# Designing a minibinder against NADH dehydrogenase [ubiquinone] 1 alpha subcomplex assembly factor 3

Target, from Hyphomicrobiales: MADPASAPFLPRQVPIEGYSERFFHFAGMSHAGSILALPSGIRPWSVETFAQLTTSALAPILAEAKALDLLFIGTGRDPAHLPDLQKQALRAAGLRFELMPTPSATATYNVLLGEGRRVAAALIAY

Starting binder: MLREVLRRAYRRLREASGSSSQAMRFRLPNGTTVYVILNKMRRSDGGFSLEVGLIAFDASSTPLPSEFLEFDADDFDAFLRAVREVIDRIERLQ

Predicted complex (target, then binder):
């Protein structure tokens, strides 16, 4: 059962129609800041910079790993490399992932979601 | 042919005023589905980069290893090399 204090903006995934100037646009809404688009819904994410992407920040994603085949991590403006500890946490959950700049991750998520694939996006706003 | 399709895709991406993406889907005889994804992005230095990605799922919808290659948007030869590498990867999956 979802925590009411952490309820998602939406109870399901939808395409993220746009991203500009730190705002994500989806389902007629706009949100400033990082978001998670998980099978349980789209919700705010506390990670504001890639350096803040710790193993504890991955917890909401790992909790839904069994509902997912592929995770896209939007690293912000520039590409980045995931440290070994975070890689190990994702691998231990059996979750494959790809890192790319946030605009690329958003576009790729939309394509595969529209194809009916079990994908999620963890998108750092910049 | 595929080369001509990619040349048109490159032209479209070069001409786009902002971020843009295109995708091509291929269904292989063994049931694998391959997505070739082309993204245009603005870099932090003000220039543009192009990204060519290969994302594939086998017949059981299990993801296969992916490849994403980034290159300068003004370098058509680099674009062709990146796309050729992705195409070679697709052929090896058959």
């Amino acid at each position: 059962m979802a925590d009411p204090a952490s309820a998602p903006f939406l109870p399901r995934q939808v395409p993220i129609e746009g991203y500009s100037e730190r705002f994500f646009h989806f389902a007629g809404m706009s949100h400033a800041g990082s978001i998670l688009a998980l099978p349980s819904g789209i919700r705010p994410w506390s990670v504001e910079t890639f350096a803040q992407l710790t193993t504890s920040a991955l917890a909401p994603i790992l909790a839904e790993a069994k509902a997912l085949d592929l995770l896209f991590i939007g690293t912000g403006r520039d590409p980045a490399h995931l440290p070994d500890l975070q890689k190990q946490a994702l691998r231990a959950a059996g979750l494959r992932f790809e890192l790319m700049p946030t605009p690329s991750a958003t576009a790729t998520y939309n394509v595969l979601l529209g194809e009916g694939r079990r994908v999620a996006a963890a998108l750092i706003a910049y | 042919m595929l080369r001509e399709v990619l040349r048109r895709a490159y032209r479209r991406l070069r001409e786009a005023s902002g971020s843009s993406s295109q995708a091509m889907r291929f269904r292989l005889p063994n049931g694998t589905t391959v997505y070739v994804i082309l993204n245009k992005m603005r870099r932090s230095d003000g220039g543009f980069s192009l990204e060519v990605g290969l994302i594939a799922f086998d017949a059981s919808s299990t993801p296969l290893p992916s490849e994403f290659l980034e290159f300068d948007a003004d370098d058509f030869d680099a674009f062709l090399r990146a796309v050729r590498e992705v195409i070679d990867r697709i052929e090896r999956l058959q």

All structures and binding effects described here are computed predictions, not measurements.

## Trial 1: P63E

What happens when P63E puts glutamate into a binder loop? The modelled interaction gets far weaker. Pro63 rests against target Asp69 and Arg96, whereas the variant has no reliably predicted binding position. Losing proline's rigidity and bringing a negative charge near Asp69 are both possible causes.

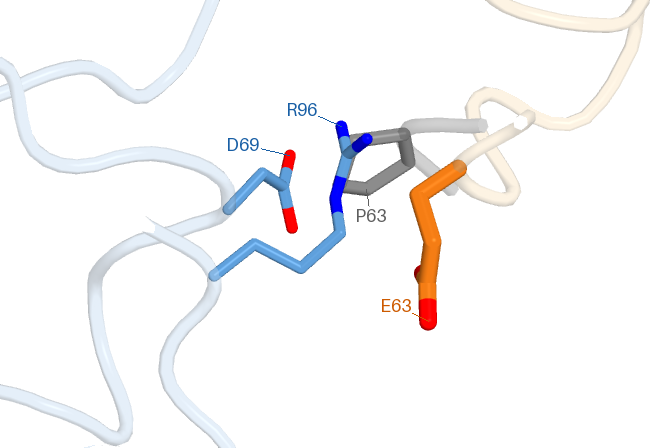
P63E near target Asp69 and Arg96, with the old side chain gray, the new one orange and target residues blue. Only one of the repeated predictions is pictured each time, with dashes for its possible hydrogen bonds; the description keeps to bonds found in a majority of the models.

## Trial 2: N39V

How does N39V, in the binder's second strand, affect the starting design? It strengthens the modelled interaction, and this variant becomes the current lead. Valine lies against target Ser104, as asparagine did. Binder Met41 gains contact with target Pro103, while binder Ile55 loses target Phe72. Valine's preference for strands may help settle this segment against the target helix.

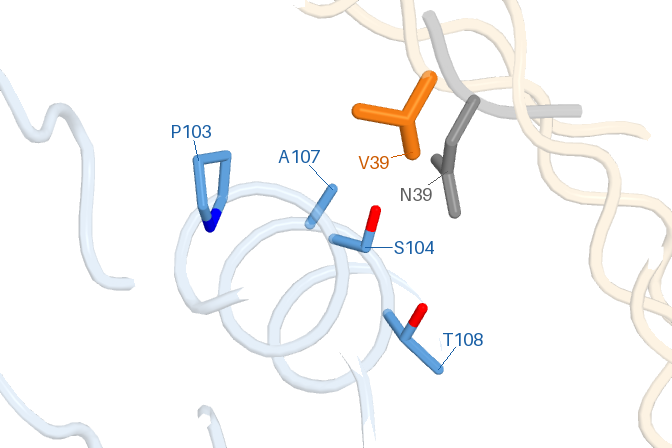
N39V beside target Pro103, Ser104, Ala107 and Thr108.

## Trial 3: I37P and S61A

What do I37P and S61A do together? The modelled interaction weakens sharply, and no dependable arrangement of the complex emerges. In the current lead, Ile37 in the second strand packs against target Thr108 and Val111, and loop residue Ser61 hydrogen-bonds to target Arg117. Proline tends to disrupt strands and alanine has no hydroxyl, so either replacement could be responsible.

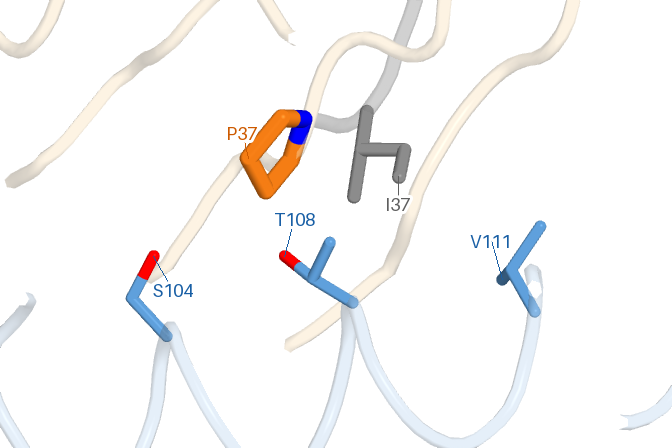
I37P near target Ser104, Thr108 and Val111.

## Trial 4: I37W

How does the binder respond to I37W alone? Its modelled interaction becomes much weaker. Isoleucine sits against target Thr108 and Val111, but with tryptophan the binder cannot be placed with confidence. The large ring probably does not fit between strand and helix.

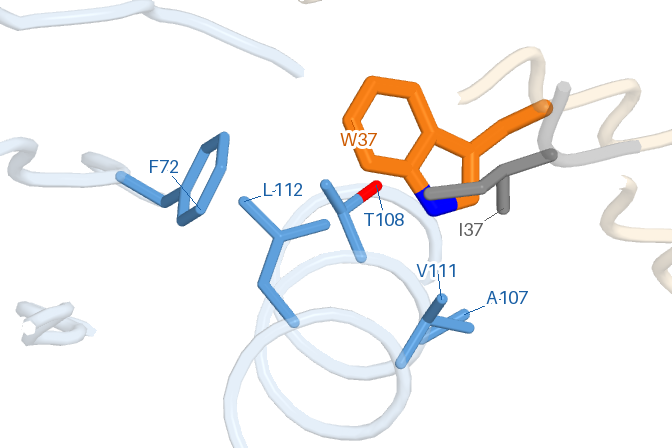
I37W among target Phe72, Ala107, Thr108, Val111 and Leu112.

## Trial 5: P63E

What does P63E do now that the binder carries Val39? Again the modelled interaction is far weaker. Proline's packing on target Asp69 and Arg96 disappears, along with a backbone hydrogen bond to Arg96. Glutamate touches target Leu70 and sits close to the like charge of target Glu98, while binder Ser66 stops packing there. Repulsion and a looser loop plausibly outweigh the contacts gained along the strands.

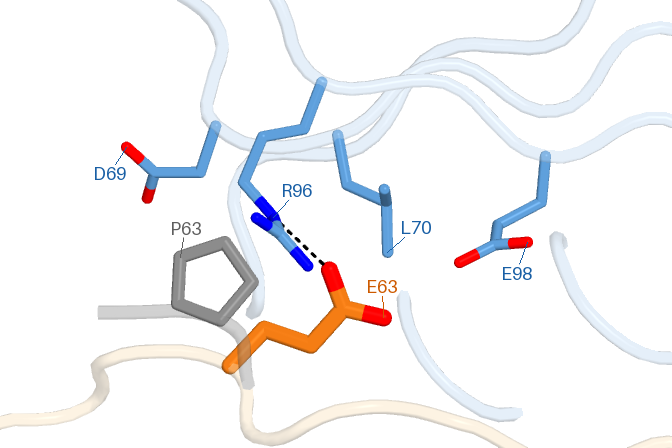
P63E with target Asp69, Leu70, Arg96 and Glu98.

## Trial 6: Y35F

What follows when Y35F removes a hydroxyl from the second strand? The modelled interaction gets weaker. Tyr35 packs against target Leu112, Glu115 and Arg117 and hydrogen-bonds to both charged residues. Phenylalanine still touches Leu112 and Glu115 and adds Val111, but loses Arg117 and both hydrogen bonds. The hydroxyl appears to matter at this polar edge.

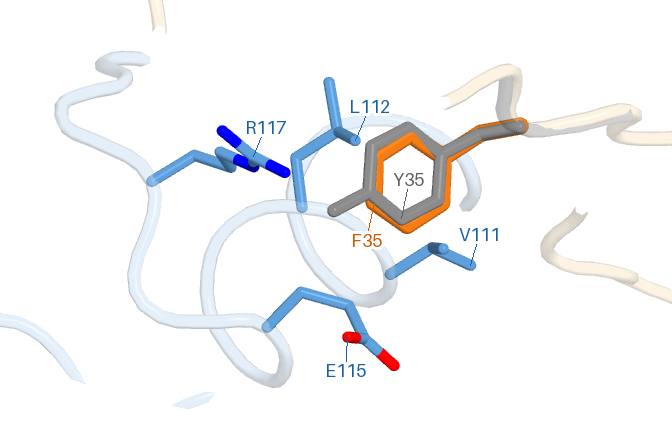
Y35F facing target Val111, Leu112, Glu115 and Arg117.

## Trial 7: F57L

What is the effect of F57L in the binder's third strand? A much weaker modelled interaction results. Phe57 spans target Leu112 and Arg117, while leucine reaches only Arg117. Binder Tyr35, Met41 and Pro63 also lose packing, though Tyr35 and Val39 find new contacts. The broad aromatic ring seems needed to cover Leu112 and support neighboring side chains.

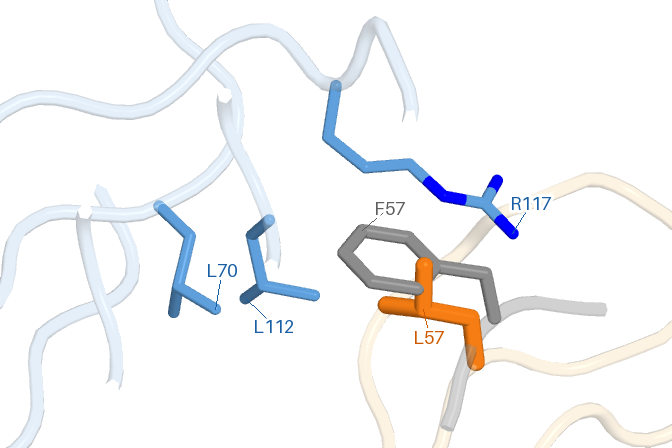
F57L near target Leu70, Leu112 and Arg117.

## Trial 8: S21N and V52L

How does the pair S21N and V52L fare? The modelled interaction grows stronger, so both replacements join Val39 in the current lead. In the first strand, Ser21 only grazes target Ala107, whereas the longer asparagine packs against it. Binder Val39 also gains Ala107, and binder Met41 gains target Ser104. Position 52, in the third strand, makes no consistent target contact with either side chain. Fuller coverage of the helix may explain the gain, but neither replacement can be credited alone.

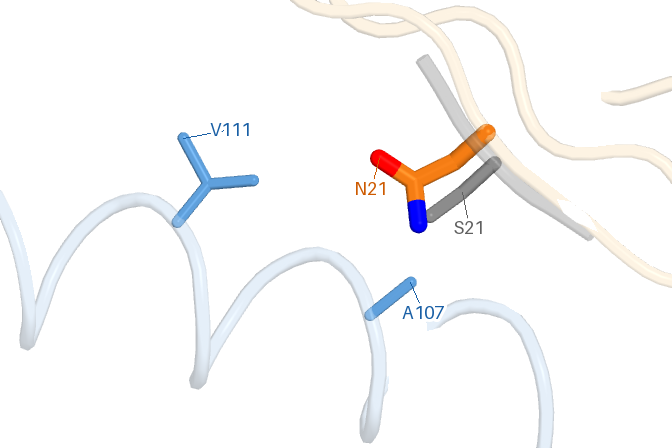
S21N beside target Ala107 and Val111.

## Trial 9: E51R and E70L

What happens when E51R and E70L remove two negative charges? They weaken the modelled interaction. Glu51, in the third strand, hydrogen-bonds to target Ser104; arginine instead lies against target Met100. In the fourth strand, Glu70 brushes target Pro79 and Pro101, while leucine makes no lasting contact. Binder Ile55 regains target Phe72. The missing hydrogen bond is a plausible cause, although the two replacements cannot be separated.

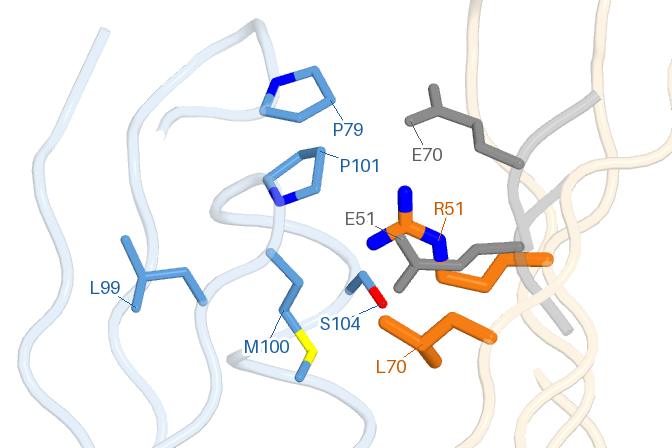
E51R and E70L near target Pro79, Met100, Pro101 and Ser104.

## Trial 10: S66K

How does S66K, which adds a positive charge to a binder loop, perform? The modelled interaction becomes weaker. Ser66 both touches and hydrogen-bonds to target Glu98. Lysine keeps the touch but forms neither a hydrogen bond nor a salt bridge, and binder Phe68 loses Glu98 as binder Ile55 gains target Phe72. A short, well-placed hydroxyl apparently serves better than a long, flexible opposite charge.

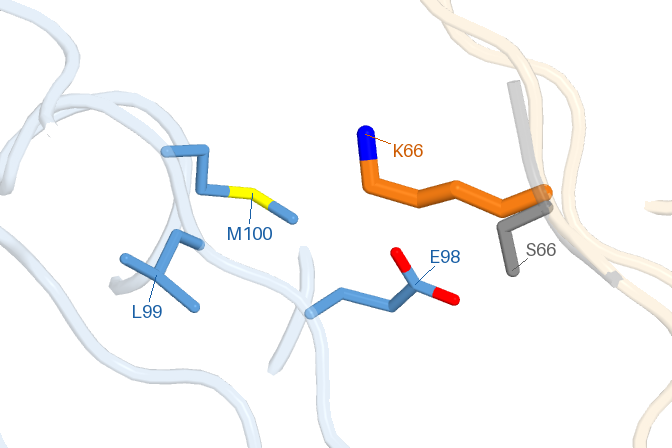
S66K alongside target Glu98, Leu99 and Met100.

## Trial 11: Y35N

What does a small polar side chain, introduced by Y35N, do? It makes the modelled interaction far weaker. Asparagine keeps tyrosine's contact with target Leu112 and its hydrogen bond to Glu115, but loses the packing on Glu115 and all contact with Arg117. Polarity without the ring's reach and surface seems insufficient.

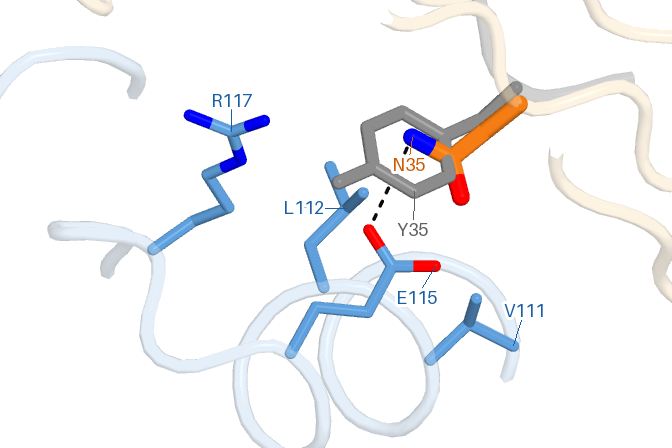
Y35N with target Val111, Leu112, Glu115 and Arg117.

## Trial 12: R25L

Where does R25L, in the first strand, leave the design? The modelled interaction is essentially unchanged, and the current lead keeps Arg25. Its salt bridge with target Glu115 gives way to simple packing by leucine. Binder Tyr35 loses its hydrogen bond to Glu115, while binder Thr33 gains one to target Arg117. Either these changes offset one another or the salt bridge contributes little.

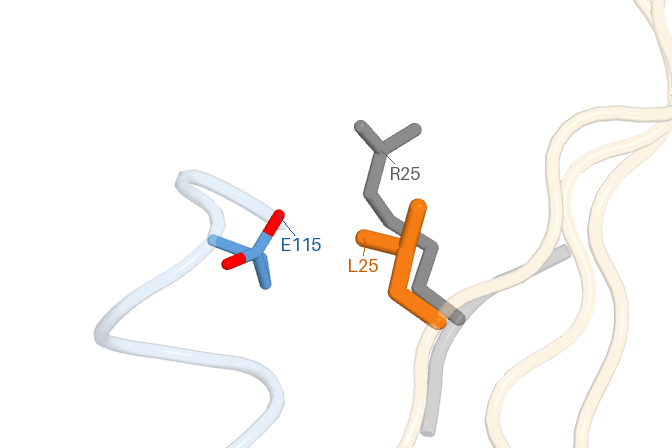
R25L next to target Glu115.

## Trial 13: M41H

What comes of M41H in the second strand? The modelled interaction weakens. Met41 lies across target Pro101, Pro103 and Ser104, whereas histidine touches only the prolines. A flexible, nonpolar chain probably follows this surface better than a rigid, polar ring.

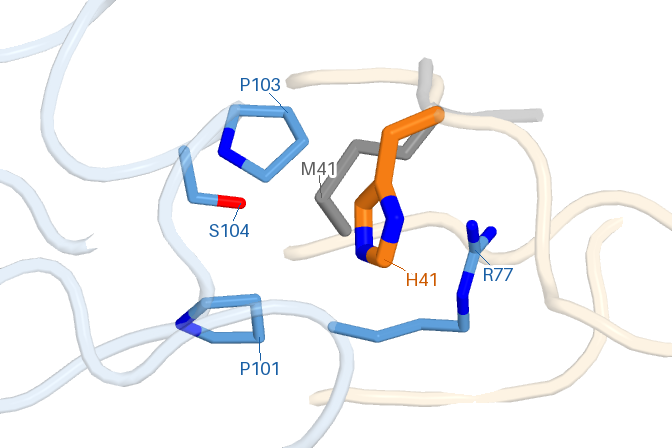
M41H near target Arg77, Pro101, Pro103 and Ser104.

## Trial 14: Y35I

How does Y35I, a branched nonpolar replacement, compare? Its modelled interaction is much weaker. Isoleucine touches target Leu112 and Glu115 but lacks tyrosine's hydrogen bonds and its packing on Arg117. Binder Ile37 also loses target Thr108, although binder Thr33 gains a hydrogen bond to Arg117. Since phenylalanine costs less than isoleucine or asparagine, both ring and hydroxyl appear to contribute.

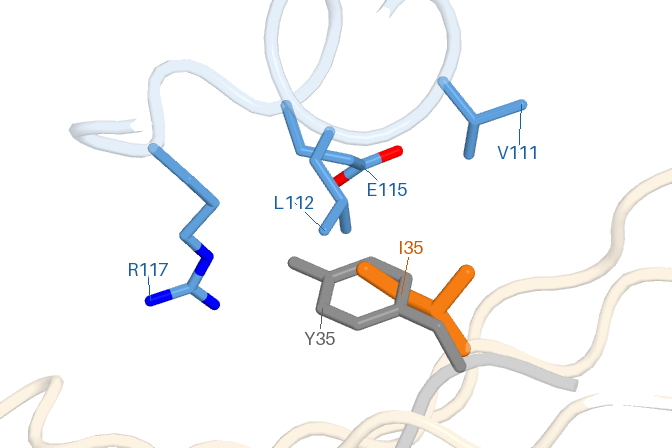
Y35I facing target Val111, Leu112, Glu115 and Arg117.

## Trial 15: E51H

What does E51H do in the third strand? The modelled interaction gets stronger, and His51 enters the current lead. Histidine preserves glutamate's hydrogen bond to target Ser104 and adds packing on Ser104 and Met100. Binder Met41 gives up Ser104, and binder Pro63 no longer packs on target Arg96. Arginine also reached Met100 but lost the hydrogen bond, suggesting that histidine helps by providing both.

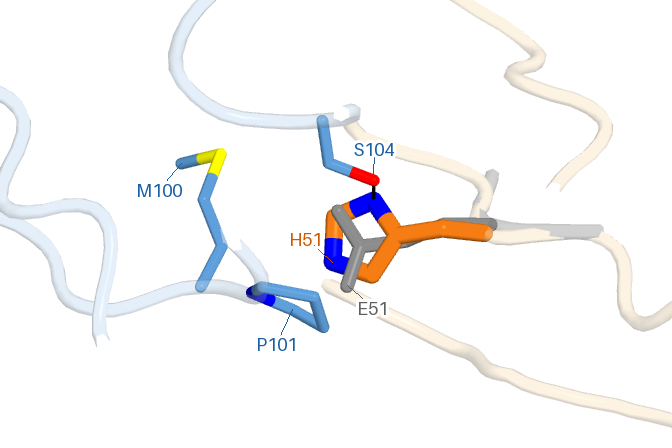
E51H beside target Met100, Pro101 and Ser104.

## Trial 16: S66K

How does S66K behave with His51 in place? Once more the modelled interaction is weaker. Lysine touches target Glu98 without serine's hydrogen bond, and binder Pro63's renewed packing on target Arg96 evidently does not compensate. The missing bond is common to both lysine variants, making it the likely cause.

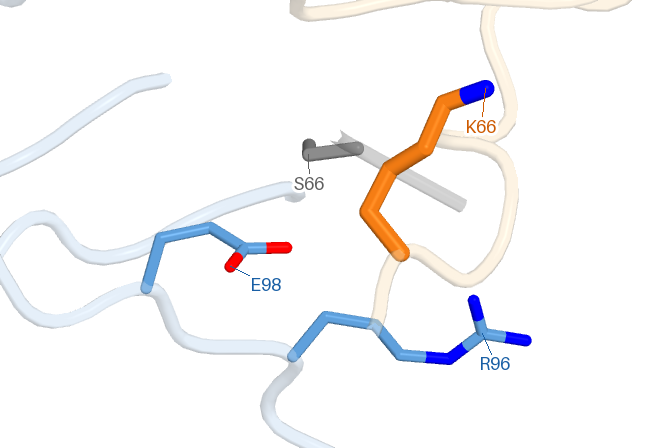
S66K near target Arg96 and Glu98.

## The final design and what the target favors

The best design carries S21N, N39V, E51H and V52L. Its complex is confidently predicted, with a much stronger modelled interaction than the starting binder's.

Final binder: MLREVLRRAYRRLREASGSSNQAMRFRLPNGTTVYVILVKMRRSDGGFSLHLGLIAFDASSTPLPSEFLEFDADDFDAFLRAVREVIDRIERLQ

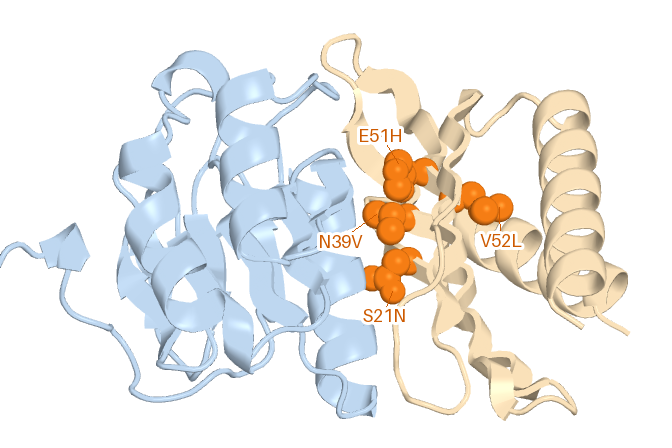
The final complex, with the target pale blue, the binder pale orange and side chains that differ from the start shown as orange spheres.

Along the target helix, the predictions favor binder Tyr35, with a ring and hydroxyl that engage Leu112, Glu115 and Arg117, and aromatic Phe57 covering Leu112 and Arg117. They prefer compact, branched side chains at binder positions 37 and 39, facing target Thr108, Val111 and Ser104, and flexible Met41 over target Pro101 and Pro103. Binder position 51 does best with histidine, which both packs and hydrogen-bonds. Asn21 and Leu52 are favored as a pair, while position 25 accepts arginine or leucine.

In the binder loop, the predictions favor rigid Pro63 and the short hydrogen bond from Ser66 to target Glu98. They argue against glutamate at 63, lysine at 66, tryptophan or probably proline at 37, histidine at 41, and smaller side chains at 35 or 57.